# Reshaping a nanobody against Pars_1056

The starting design is a 121-residue nanobody modelled against the UPF0282 protein Pars_1056 from Pyrobaculum arsenaticum. All structures and binding outcomes here are computed, not measured.

Target sequence: MEILPVGEESLGVRSMCLYVETRDVRILFDAGVSLAPRRFGLPPHPRELERARSVRGEIVRLAQQADIITVSHYHRDHFTPWYPSVYMATDGETYKKVYGGKKVLMKSPADLNWSQRRRHYGLAKALQEAGAKAVYADGGEWRIGGTVIRASPPLWHGPAGSKTGRVIAFAVSDGEERLVFVPDVEGPVEPEPVAFLEEVKPTVVVVGGPPTYLGWELERALQRLTEIIDIGPHTLVLAHHLLRDLAWREKIEAVLQRAEKRGVRVATYAGLLGRKDELLEAMRRDLYAAEPAAAQPAEEGIDEGD

Starting nanobody: QVQLVESGGALVQPGGSLRLSCAASGFTFSEYAMRWYRQAPGKEREWVAGISSGGSYTSYEDSVKGRFTISRDDARNTVYLQMNSLKPEDTAVYYCAAYTYDSSGSTYDYWGQGTQVTVSS

Numbering runs sequentially along each chain, without an antibody scheme. The nanobody sits on a helix and loop near the target's C-terminus. In CDR1, Ala33 rests against target Ala289 and Ala290, and Arg35 hydrogen-bonds to the target backbone. In CDR2, Ser53 and Tyr57 hydrogen-bond to target Asp286 and Glu291, respectively. Framework Trp47 and CDR3 Tyr101 add aromatic packing.

Each round alters the parent sequence, meaning the best design so far.

## Round 1

Is Y101W bad news for binding?

Result: Yes, predicted binding suffers. Binder Tyr101 lies against target Leu42, Arg285, Tyr288 and Ala289, whereas the tryptophan variant has no reliable placement. The larger ring may not fit this niche, and tyrosine stays.

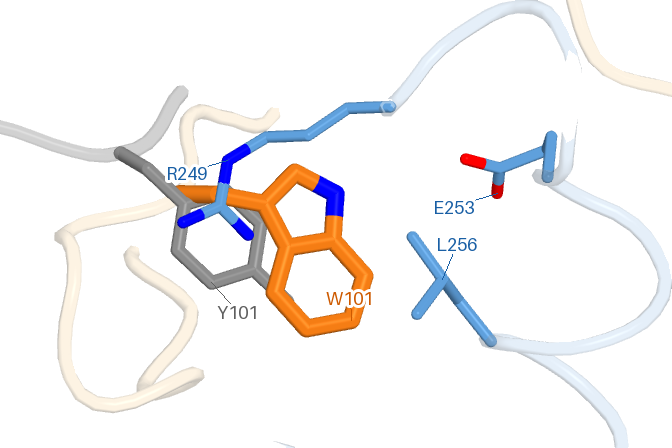
Y101W with the old binder overlaid on the new pose, showing the old side chain in gray, the new in orange, and target Arg249, Glu253 and Leu256 in blue. The close-ups each come from a single predicted structure, whose polar contacts are dashed; some don't hold up in repeat predictions, and the text doesn't count them.

## Round 2

Does binding rise after S56T/T100E?

Result: No, it is predicted to fall. In the parent sequence, CDR2 Ser56 grazes target Met283 and CDR3 Thr100 has no lasting contact. The variant's position is uncertain, so contacts cannot show whether the added branch or the negative charge is responsible. Both are dropped.

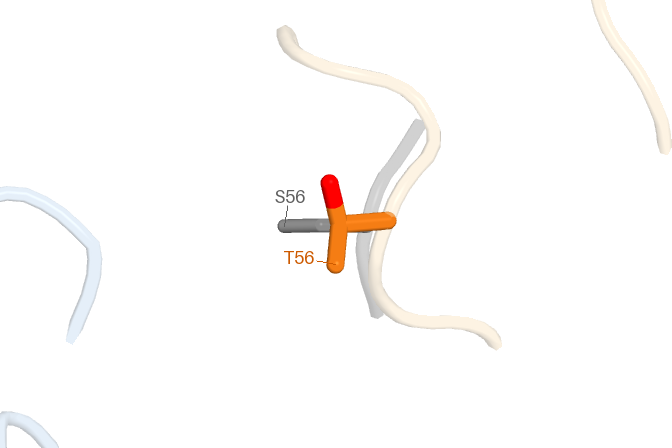
S56T with the old binder overlaid on the new pose and no target residue close enough to draw.

## Round 3

Would I51Y/Y57G be a step backward for this binder?

Result: Yes, modelled binding worsens. Binder Ile51 only brushes target Ala290, but Tyr57 packs against target Arg47, Leu287 and Ala290 besides bonding to Glu291. Losing that ring and hydroxyl plausibly explains why no convincing pose remains, although bulk at position 51 may contribute. The parent sequence stands.

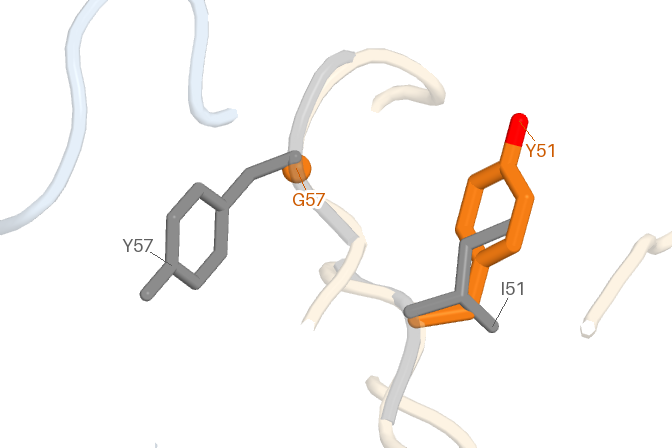
I51Y/Y57G with the old binder overlaid on the new pose and no target residue within drawing range.

## Round 4

Compared with the parent sequence, does G54R/T100Y/T107Y improve binding?

Result: No, predicted binding declines. None of the three original binder residues touches the target steadily, and the discarded variant cannot be placed with confidence. Replacing the flexible Gly54 might strain CDR2, but this round alone cannot separate the substitutions.

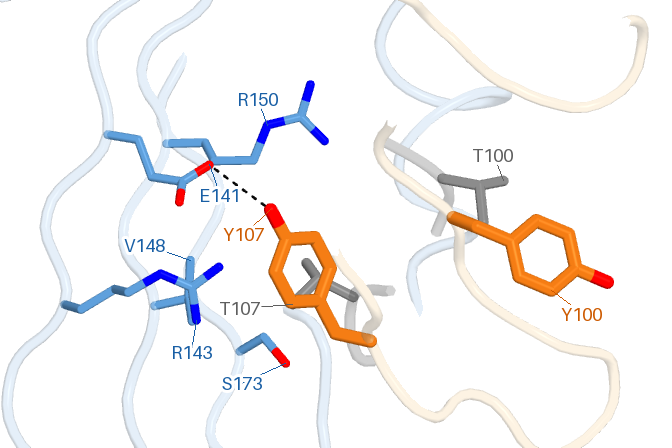
T100Y/T107Y with the old binder overlaid on the new pose, near target Glu141, Arg143, Val148, Arg150 and Ser173.

## Round 5

Is the T100R/T107Y variant better, worse or tied?

Result: Far better, by prediction. Neither CDR3 position holds a steady target contact before or after, so contacts do not explain the gain. An effect on loop shape is possible. Both substitutions enter the parent sequence.

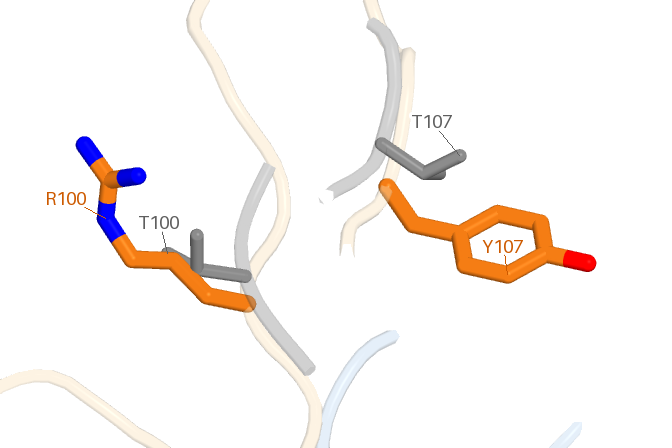
T100R/T107Y, with no target residue close enough to draw.

## Round 6

Does R100T/S106Y spell trouble for binding?

Result: Probably, as computed binding appears to suffer. The restored binder Thr100 just reaches target Ala289, while position 106 has no steady partner as serine or tyrosine. Losing Arg100 may be the cost, though Tyr106 could also matter. Neither change is kept.

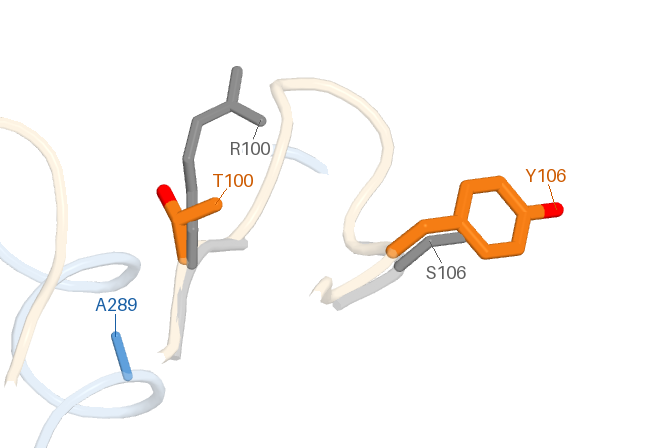
R100T/S106Y beside target Ala289.

## Round 7

Does binding go up with S56R/R100Y?

Result: No, it drops sharply in the prediction. Binder Ser56 lightly touches target Lys276 and Met283, so an arginine there could meet crowding or charge repulsion. Arg100 is also lost, and there is no dependable pose to distinguish these causes. The parent sequence is unchanged.

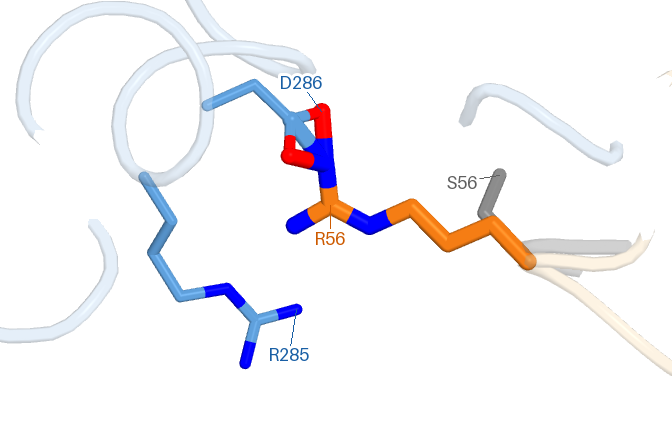
S56R with the old binder overlaid on the new pose, near target Arg285 and Asp286.

## Round 8

Would S53R set this binder back?

Result: No, it is a predicted step forward. In the current parent sequence, Ser53 only skims target Asp286, whereas the longer, positively charged Arg53 forms a salt bridge with it. That attraction apparently outweighs the like charge of nearby target Arg285. Arg53 is carried forward.

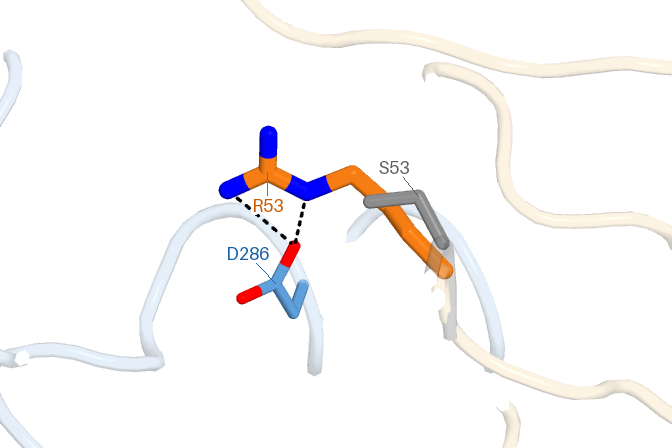
S53R beside target Asp286.

## Round 9

Does the E31S/R53S/R100T version bind better than the parent sequence?

Result: No, modelled binding declines. Binder position 53 trades its salt bridge with target Asp286 for a glancing touch, while positions 31 and 100 lack steady contacts either way. The lost bridge is the most visible likely cause, and the variant is set aside.

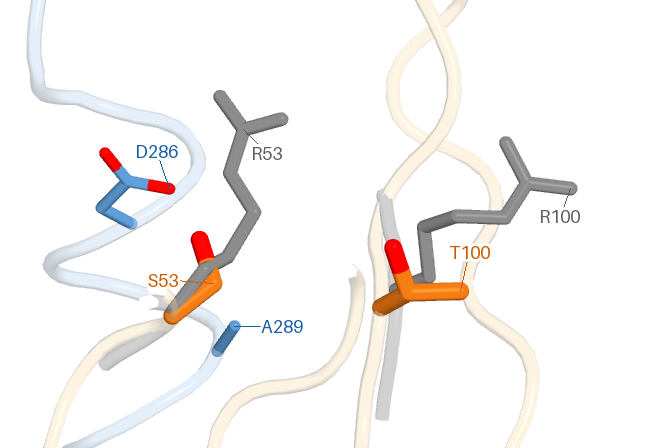
R53S/R100T with target Asp286 and Ala289.

## Round 10

Which label fits R53S/R100Y: better, worse or tie?

Result: Worse, as computed. Binder Ser53 hydrogen-bonds to target Asp286, probably a poor substitute for the salt bridge, and Tyr100 finds no steady partner. Both arginines stay.

This variant keeps a defined pose and differs from that of round 4 only by retaining Gly54, which suggests that G54R was disruptive there.

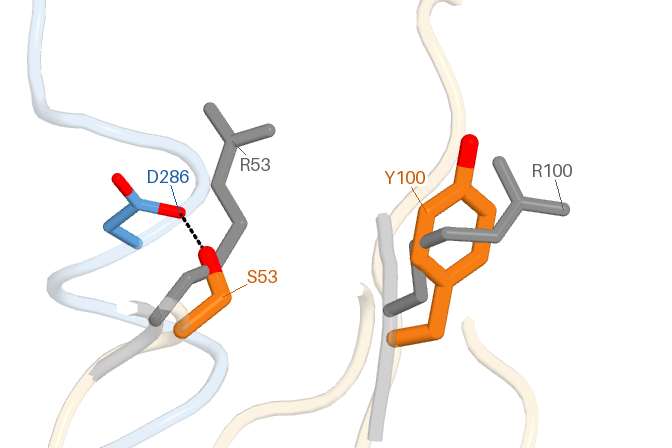
R53S/R100Y with target Asp286.

## Round 11

Is R53S/Y107W bad news at this interface?

Result: Yes, predicted binding suffers badly. The arginine that pairs with target Asp286 is gone, and no trustworthy pose emerges. Yet Ser53 was tolerated in round 5, whose design differs from this one only at position 107. Tryptophan therefore seems harmful there, even though binder Tyr107 has no steady target contact. Neither substitution is retained.

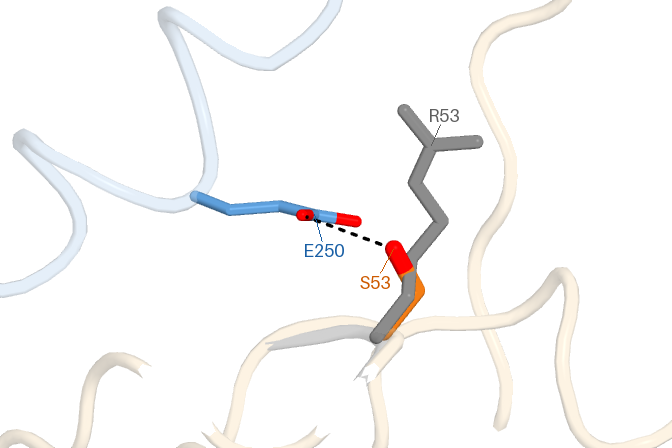
R53S with the old binder overlaid on the new pose, near target Glu250.

## Round 12

Does binding strengthen after A33S/R53S/R100Y?

Result: No, it is expected to fall steeply. This is the round 10 variant plus A33S, and now the pose becomes uncertain. Binder Ala33 faces target Ala289 and Ala290, a nonpolar patch that probably has neither room nor a partner for serine's hydroxyl. The parent sequence remains.

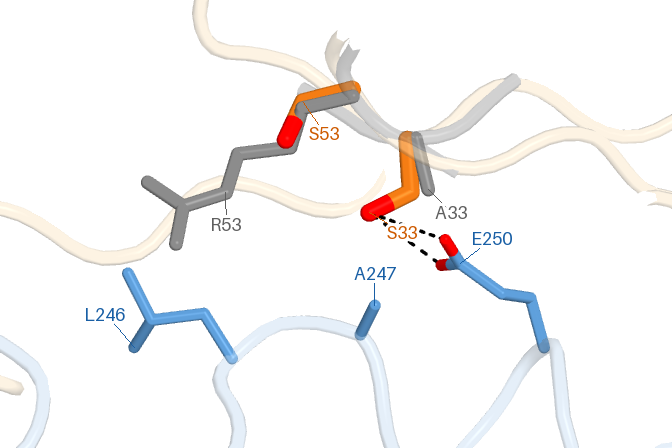
A33S/R53S with the old binder overlaid on the new pose, near target Leu246, Ala247 and Glu250.

## Round 13

Would R53S/R100V be a step backward?

Result: Yes, computed binding worsens greatly. The rejected variant lacks both the salt-bridging arginine and a reliable pose. Only binder Val100 distinguishes it from the round 5 design, so valine appears to suit this CDR3 position poorly, for reasons the contacts do not reveal.

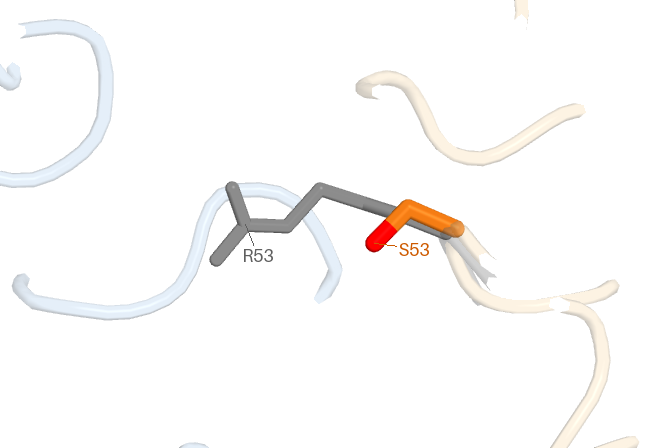
R53S with the old binder overlaid on the new pose and no target residue near enough to show.

## Round 14

Against the parent sequence, does A33G/S106K improve binding?

Result: Yes, predicted binding improves. Binder Ala33 packs against target Ala289 and Ala290, while Gly33 merely grazes Ala289. Lys106, like the serine before it, has no steady target contact. Removing a methyl group may let the helix settle closer, but neither substitution is tested alone. Both are kept.

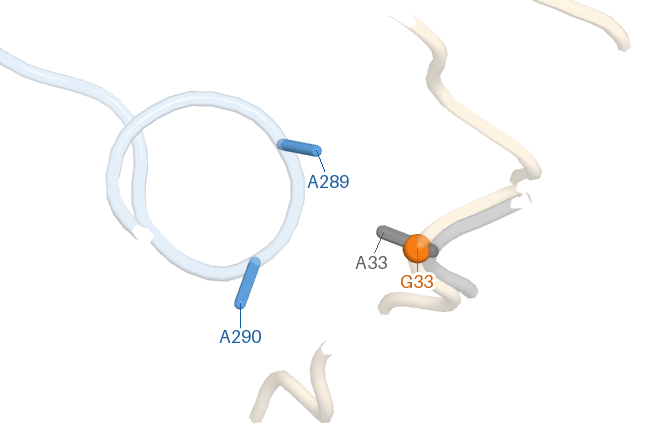
A33G with target Ala289 and Ala290.

## Which design comes out best?

The round 14 design, carrying A33G/S53R/T100R/S106K/T107Y, is predicted to bind far better than the start, and its interface is modelled with confidence.

Final nanobody: QVQLVESGGALVQPGGSLRLSCAASGFTFSEYGMRWYRQAPGKEREWVAGISRGGSYTSYEDSVKGRFTISRDDARNTVYLQMNSLKPEDTAVYYCAAYRYDSSGKYYDYWGQGTQVTVSS

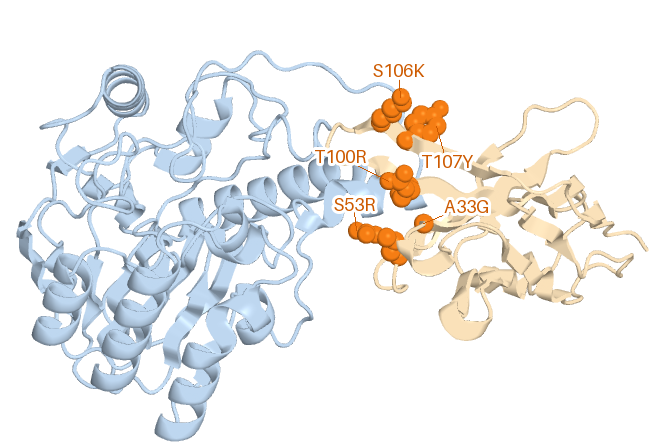
The whole final complex, with the target pale blue, the binder pale orange and the side chains that differ from the start as orange spheres.

## What does this target want from a binder?

The predictions favor aromatic packing and hydrogen bonds along target Arg285 to Pro292. Binder Tyr101 covers target Leu42, Arg285, Tyr288 and Ala289, while binder Trp47, Tyr57 and Tyr99 pack along the helix end and following loop. Binder Arg35 and Trp47 bond to the target backbone, Tyr57 and Ser59 to target Glu291, and Gly105 to the backbone of target Phe40.

The clearest single gain is an arginine at binder position 53, opposite target Asp286. The predictions also favor a tiny residue without a hydroxyl at 33, and the CDR3 combination of Arg100, Lys106 and Tyr107, whose benefit contacts leave unexplained.

They disfavor tryptophan at binder positions 101 and 107, serine at 33, valine at 100, and probably arginine at 54 or 56 and removal of the Tyr57 ring.